# Editing a minibinder against an ATP-binding protein

The target is an ATP-binding protein, or possibly one domain of it: MAMSATELETYIRQAFPDAQIKIDDLAGDGDHYACSVISEAFKGLSRVKQHQLVYQALQGHMGGKLHALALQTSAP

The starting minibinder: HNKYSNLSPAEKERVFWRLVRLRYRFMALRLSPREYEGYSFIIMQAIKIFLEEPSYAAEVIEWAEQLIAEARRMAKQ

Folding the sequences together gives this model.
Amino acid sequence: MAMSATELETYIRQAFPDAQIKIDDLAGDGDHYACSVISEAFKGLSRVKQHQLVYQALQGHMGGKLHALALQTSAP
Amino acid sequence: HNKYSNLSPAEKERVFWRLVRLRYRFMALRLSPREYEGYSFIIMQAIKIFLEEPSYAAEVIEWAEQLIAEARRMAKQ
């Protein structure tokens, strides 16, 4: 069962309450997303760690409800 | 001190192929097609980070190994 963009945003915001989030449905199919996450939580962290934290927030759903999520992360 | 901070071209190529070959390890697991696609996509993102900034090699390798370990646990359930 696929995850809607709204559900995806909700999981990310739960982990990063201050986040500025932009989600693009790449194919218009509700199944392939690109997501930009800007958060204070990423300050001082490597880009690898920033990506790890976002995927960890979704870990229960990657490989199930969600399988194609490209990330762009940064601090404000 | 990060031993990957100044990789030679040959060392960069070895790290790249190590990451690419990790995908065969996912293929050997009894994952569903959707699970395989999810982990494969994350590995591709990790490779992209390495290609853009090779100094991340150690972190990218560690992340990829953690993903394989997680996938192995999922396949057993």

All structures and binding effects here come from computation, not from measurement.

## The ends of the interface

Would a mutant with R34M, I49P and Y56F be expected to bind better or worse than the starting design?

Prediction: Far worse. At the start, binder R34 forms a salt bridge with target D31, binder I49 rests on target V48 and H51, and binder Y56 hydrogen-bonds to the target's R47 backbone. The mutant cannot be placed reliably. Proline may disrupt the binder's helix 2, though any of the edits could contribute.

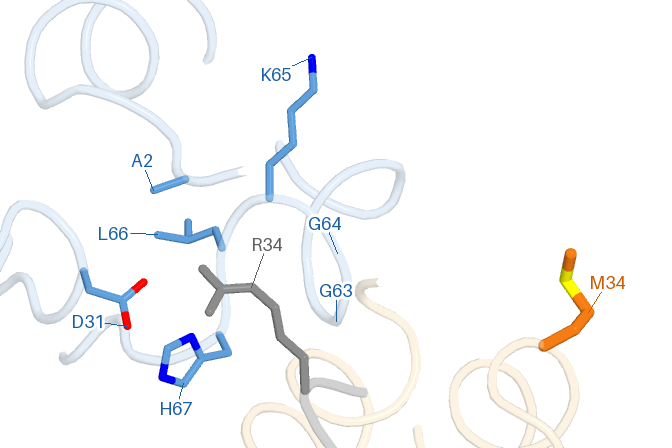
R34M overlaid on the earlier pose near target D31 and H67, with the old side chain gray, the new one orange and target residues blue. These views use one predicted model apiece and draw its polar contacts as dashes; only those that persist from model to model count as bonds in the text.

Does Y56E reduce predicted binding?

Prediction: No, it increases it, and this becomes the working design. Like the tyrosine, this loop glutamate lies against target S46, R47 and V48, but it hydrogen-bonds to the backbone of V48 as well as R47. A target helix begins here, and its exposed backbone NH groups probably suit a carboxylate.

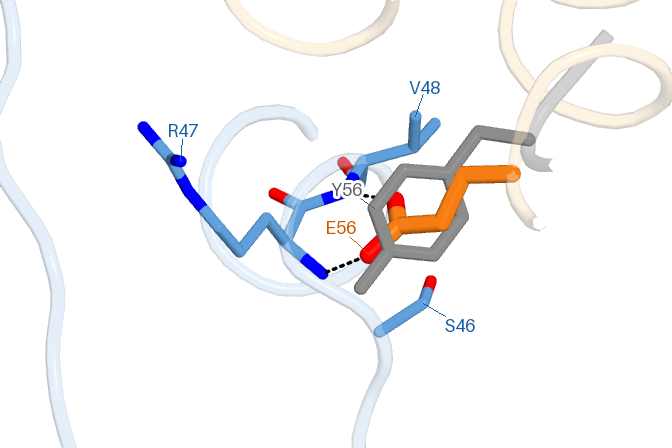
Y56E beside target S46, R47 and V48.

Are I42L and E52Y together likely to strengthen binding?

Prediction: No, they probably weaken it. On helix 2, binder L42 keeps the isoleucine's contact with target Y55 and adds target L66. Binder Y52, however, gives up the salt bridge to target R47 and finds no stable partner. The lost charge pair may outweigh the extra packing.

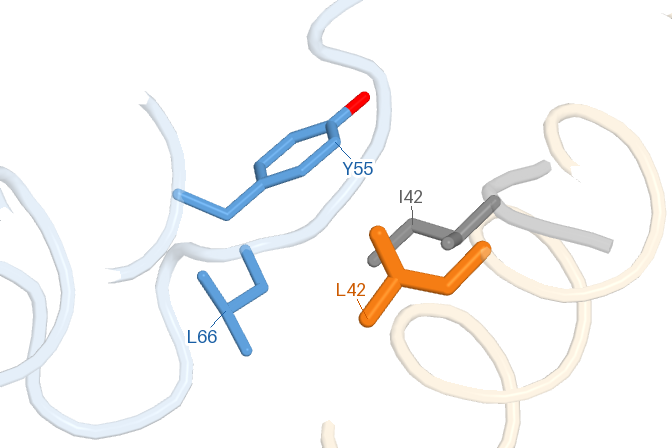
I42L with target Y55 and L66.

## Helix 2 and its neighbors

Should Q45F bind better or worse than the working design?

Prediction: Far worse. Binder Q45 touches target A70 and hydrogen-bonds to the backbone of target L71, on a strand. With phenylalanine, no dependable binding arrangement emerges. The ring cannot make that hydrogen bond and may be too bulky for the site.

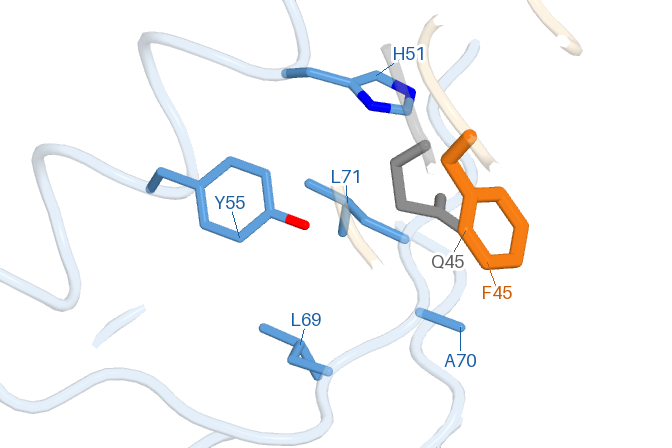
Q45F among target H51, Y55, A70 and L71.

Do R34Y, F41I and E59D reduce modelled binding?

Prediction: Yes, they reduce it. Beforehand, binder R34 pairs with target D31, binder F41 covers the target strand from A68 to A70, and binder E59 hydrogen-bonds to target S46. The mutant's position is uncertain, so the loss cannot be traced to a particular contact.

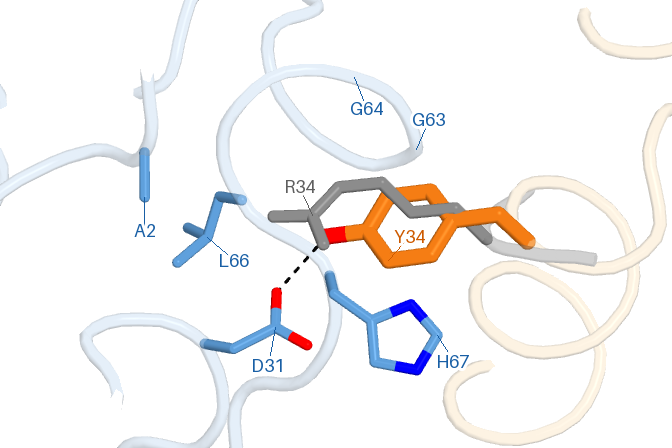
R34Y near target D31, G64 and H67.

Are G38K, F41M and E53D likely to strengthen binding?

Prediction: No, they are probably neutral, and the working design stays. Binder K38 reaches target M62, which glycine did not, and binder M41 shifts from the strand to target M62 and H67. Meanwhile, the binder's position 53 stops grazing target R47, its R34 loses the bridge to target D31, and its E56 loses packing against target V48. Gains and losses may cancel.

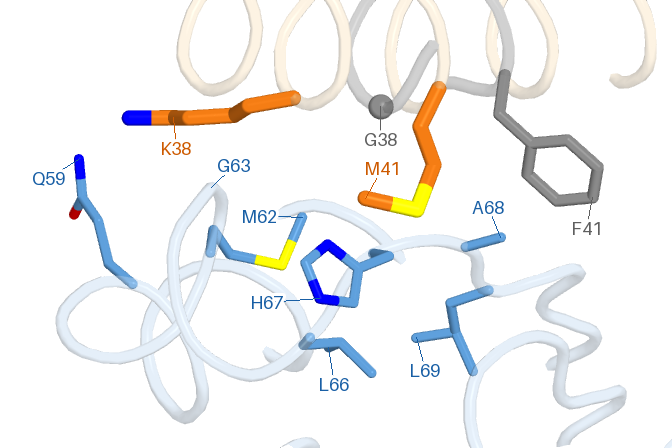
F41M and G38K near target M62, H67 and A68.

## The loop and helix 3

Is a mutant with E52Q, E56R and M74W expected to bind better or worse?

Prediction: Far worse. Binder E52 and E56 both engage target R47 in the working design, while binder M74 has no lasting contact. The mutant yields no trustworthy complex. Removing both acids and placing a positive charge near the target's arginine is a plausible cause.

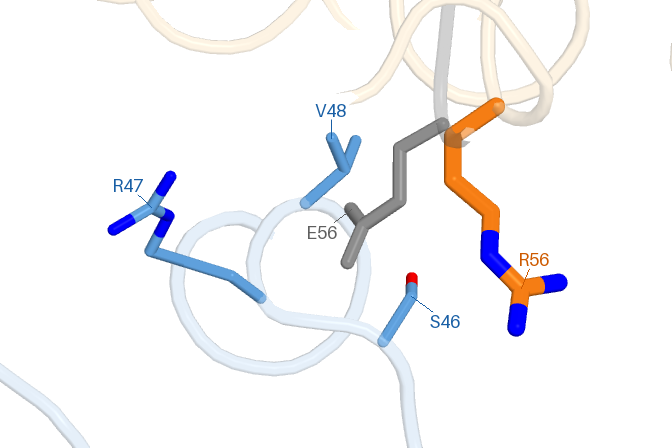
E56R beside target S46, R47 and V48.

Do Y39V, E59L and E70Q reduce predicted binding?

Prediction: Yes, it drops. Binder positions 39 and 70 make no consistent contact before or after. On helix 3, binder L59 still touches target V48 but cannot hydrogen-bond to target S46, and binder Q45 loses its bond to target L71. Those polar losses may explain the drop.

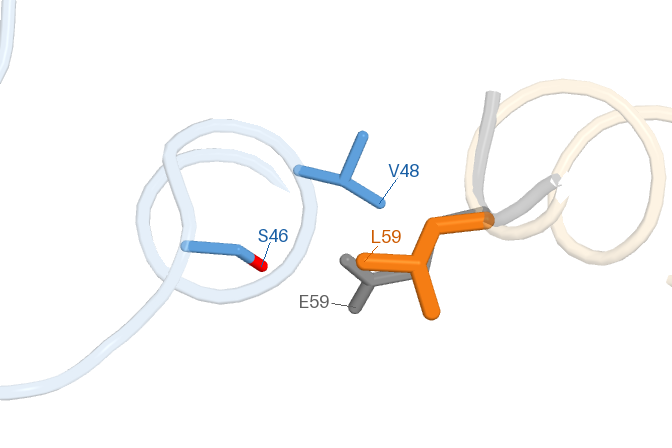
E59L with target S46 and V48.

Are R34M, E37I and V60S likely to strengthen binding?

Prediction: No, they probably weaken it greatly. The edits remove the charge that pairs with target D31, replace a glutamate that skims target H32, and put a polar serine where valine meets target V48. With no reliable model of the bound mutant, their shares remain unclear.

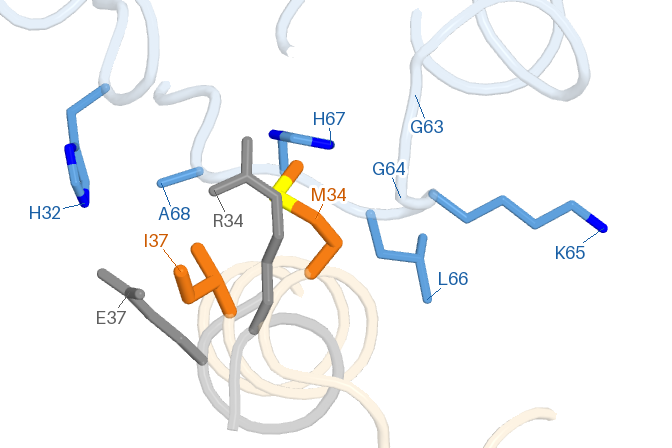
R34M and E37I overlaid on the earlier pose near target H32 and H67.

## Around the target's H51 and Y55

Would a mutant with G38K, Q45D and I49V be expected to bind the target better or worse than the working design?

Prediction: Better, and all three join the working design. Binder D45 trades the glutamine's strand contacts for hydrogen bonds to target H51 and Y55, while binder K48 takes over the bond to the target's L71 backbone. Binder K38 reaches target M62, and the smaller binder V49 retains only target H51. Binder R34 loses its salt bridge. Since G38K also appeared in a neutral mutant, the aspartate's new bonds are a tempting explanation, but no edit is isolated.

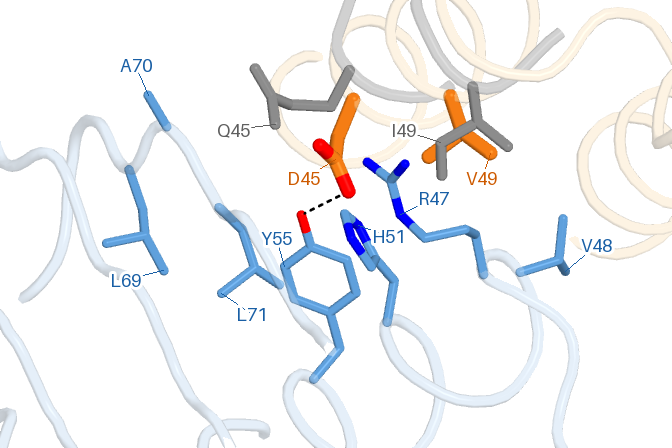
Q45D and I49V near target H51, Y55 and L71.

Do F41L, E59G and W63L reduce computed binding?

Prediction: Yes, sharply. Binder W63 spans target V48, H51, Q52 and Y55, whereas leucine reaches only Q52. Glycine at binder position 59 forfeits the hydrogen bond to target S46 and a salt bridge to target K49. Binder L41 keeps target M62 but leaves Y55 and L69 for H67 and A68. Helix 3 appears to lose much of its hold.

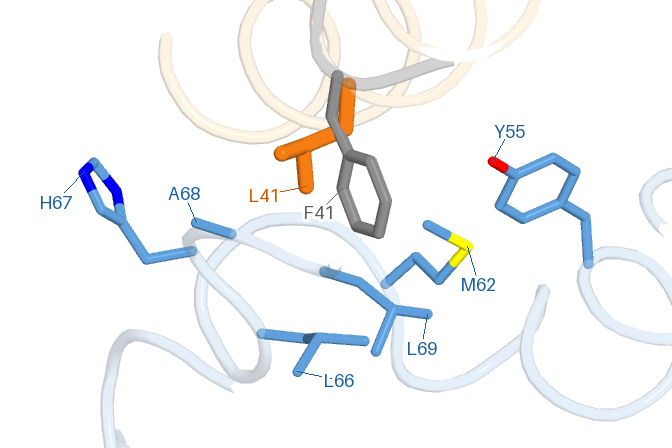
F41L among target Y55, M62, H67 and A68.

Are R34H, D45N and E59D likely to strengthen binding?

Prediction: No, they probably weaken it severely. Binder R34 now lies against target G63 and G64, and histidine shortens its reach. D45N removes the charge beside target H51, and E59D shortens the acid serving target S46 and K49. The edits look mild, yet together they leave no convincing bound structure.

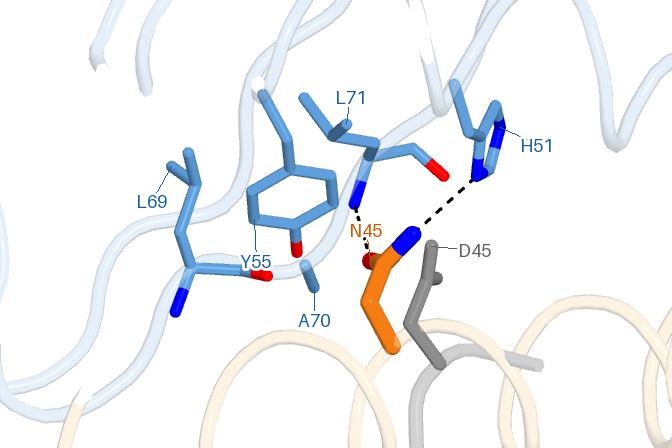
D45N near target H51 and Y55.

Should a mutant with R34I, D45Q and V49L bind better or worse than the working design?

Prediction: Far worse. The binder swaps out its arginine beside target G63 and G64 and enlarges both edited side chains facing target H51. Crowding is possible, but the mutant's placement is too uncertain to tell. Glutamine served at position 45 earlier, so context may matter.

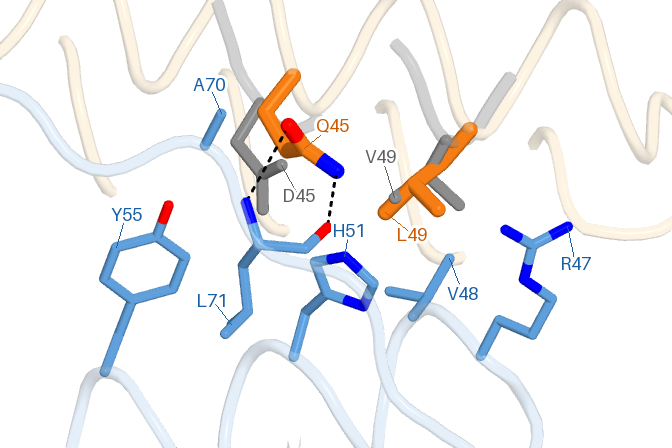
D45Q and V49L near target V48, H51 and Y55.

Do K48W and W63L reduce predicted binding?

Prediction: Yes, by a lot. Binder K48 sits close to the like-charged target R47, but it also hydrogen-bonds to target L71, and its replacement finds no stable contact. Binder L63 again touches only target Q52, and binder V49 loses target H51. Any relief from charge repulsion seems small beside these losses.

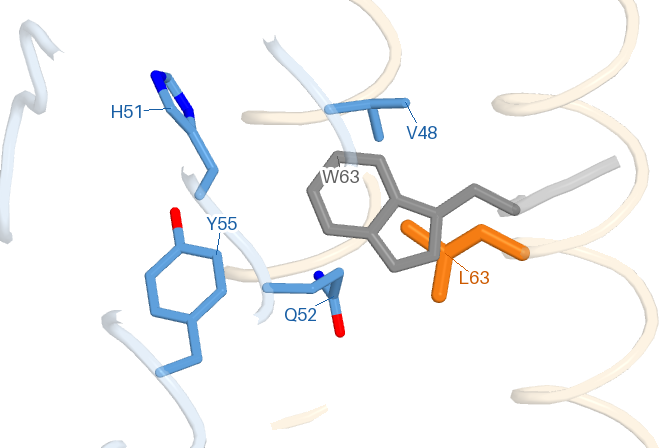
W63L with target V48, H51, Q52 and Y55.

Are D45W and V60Y likely to strengthen binding?

Prediction: No, they probably make it much weaker. Tryptophan replaces the small acid bonded to target H51 and Y55, and tyrosine replaces a valine that only brushes target V48. The mutant has no well-defined fit. As with Q45F, a large ring at binder position 45 may lack room.

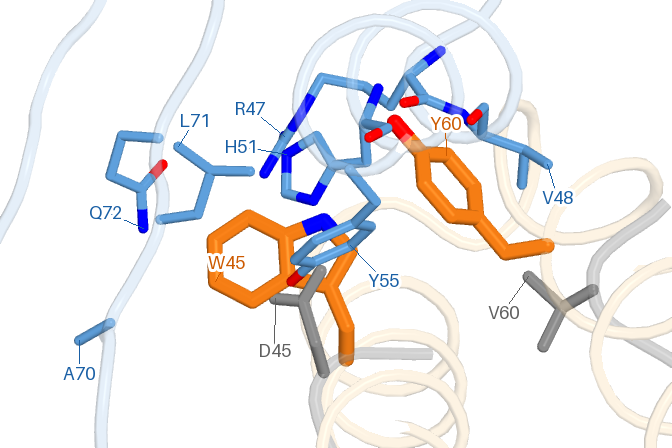
D45W and V60Y overlaid on the earlier pose near target V48, H51 and Y55.

## The rim and the scaffold behind it

Is a mutant with R34S, E56N and E59I expected to bind better or worse?

Prediction: Far worse. At one end, the binder loses the long side chain lying along target G63 and G64. At the other, it loses both acids that hydrogen-bond around target S46 to V48. No credible complex results, perhaps because both ends are disturbed at once.

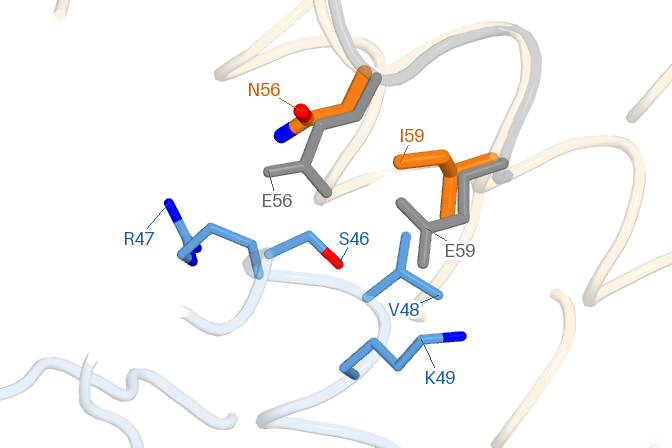
E56N and E59I overlaid on the earlier pose near target S46, R47, V48 and K49.

Do F41M and M44L reduce modelled binding?

Prediction: No, they increase it, and both enter the working design. Binder M41 keeps target M62 and exchanges Y55 and L69 for H67 and A68, while binder E37 settles against target G63 and H67. Binder position 44 has no lasting contact either way. Flexible methionine may suit this loop, but F41M also appeared in a neutral mutant, so its neighbors or M44L may matter.

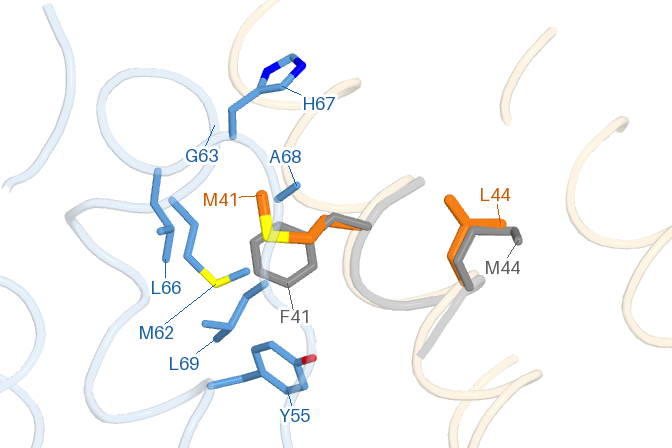
F41M and M44L with target M62, H67 and A68.

Are R23L, A28R and E53D likely to strengthen binding?

Prediction: No, they are probably neutral, and the mutant is not carried forward. Binder positions 23 and 28, on helix 1, do not engage the target. Shortening binder E53 removes a salt bridge it now makes with target R47. That bridge seems dispensable, perhaps because binder E52 pairs with the same arginine.

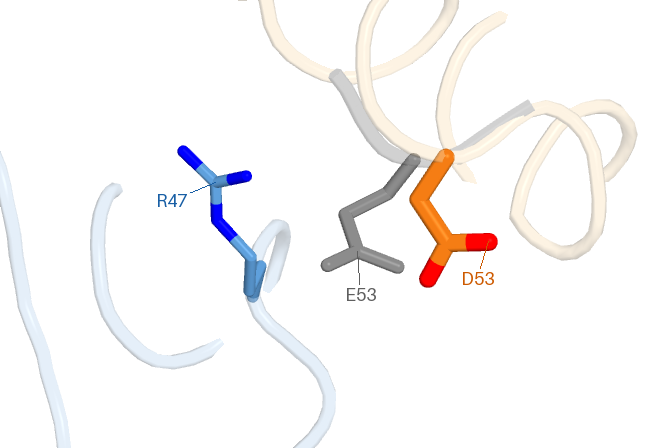
E53D near target R47.

Is a mutant carrying E13R, A28R and A64I expected to bind the target better or worse than the working design?

Prediction: Better, and all three are kept. None of these binder positions, on helices 1 and 3, touches the target consistently before or after, so contacts do not explain the gain. Altered overall charge or internal packing is only a guess.

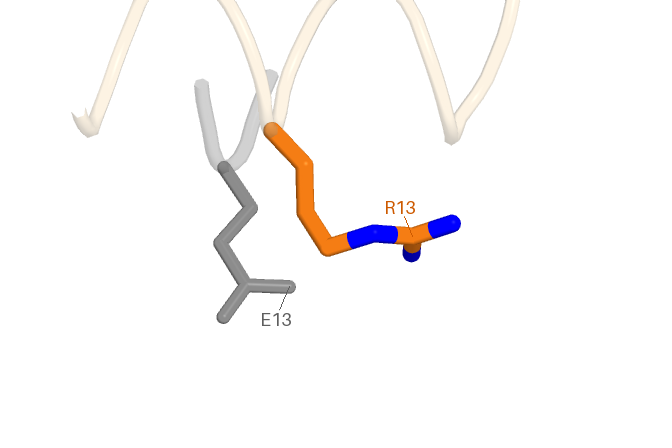
E13R, with no target residue close enough to be drawn.

## What this target wants from a binder

The best design carries E13R, A28R, G38K, F41M, M44L, Q45D, I49V, Y56E and A64I. It is predicted to bind far better than the start, with a confidently modelled interface.

Its sequence: HNKYSNLSPAEKRRVFWRLVRLRYRFMRLRLSPREYEKYSMIILDAIKVFLEEPSEAAEVIEWIEQLIAEARRMAKQ

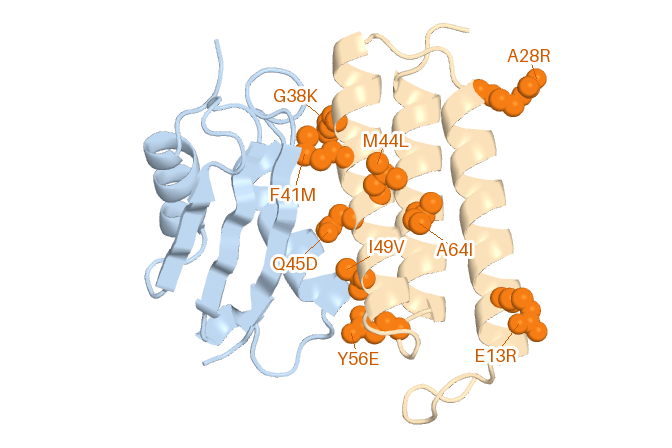
The final complex, with the target pale blue, the binder pale orange and side chains that differ from the start as orange spheres.

The predictions favor acids around the start of the target's helix: binder E52 for target R47, binder E56 for the backbone of target R47 and V48, and binder E59 for target S46 and K49. Of these, only E56 is supported by an edit made alone.

In the middle, they favor a broad aromatic, binder W63, across the target helix, and a small polar residue, binder D45, facing target H51 and Y55. The binder's I42 and V49 add compact hydrophobic packing, and its K48 bonds to the target strand. Along the target's loop from M62 to H67, they favor long, flexible side chains: binder R34, E37, K38 and M41.

They argue against rings at binder position 45, proline within helix 2, shrinking W63, and giving up E52, E56 or E59. Every mutant that replaces binder R34 also fares worse, even after its salt bridge is gone. Most of these warnings come from combined edits, so they are firmer for the combinations than for any single residue.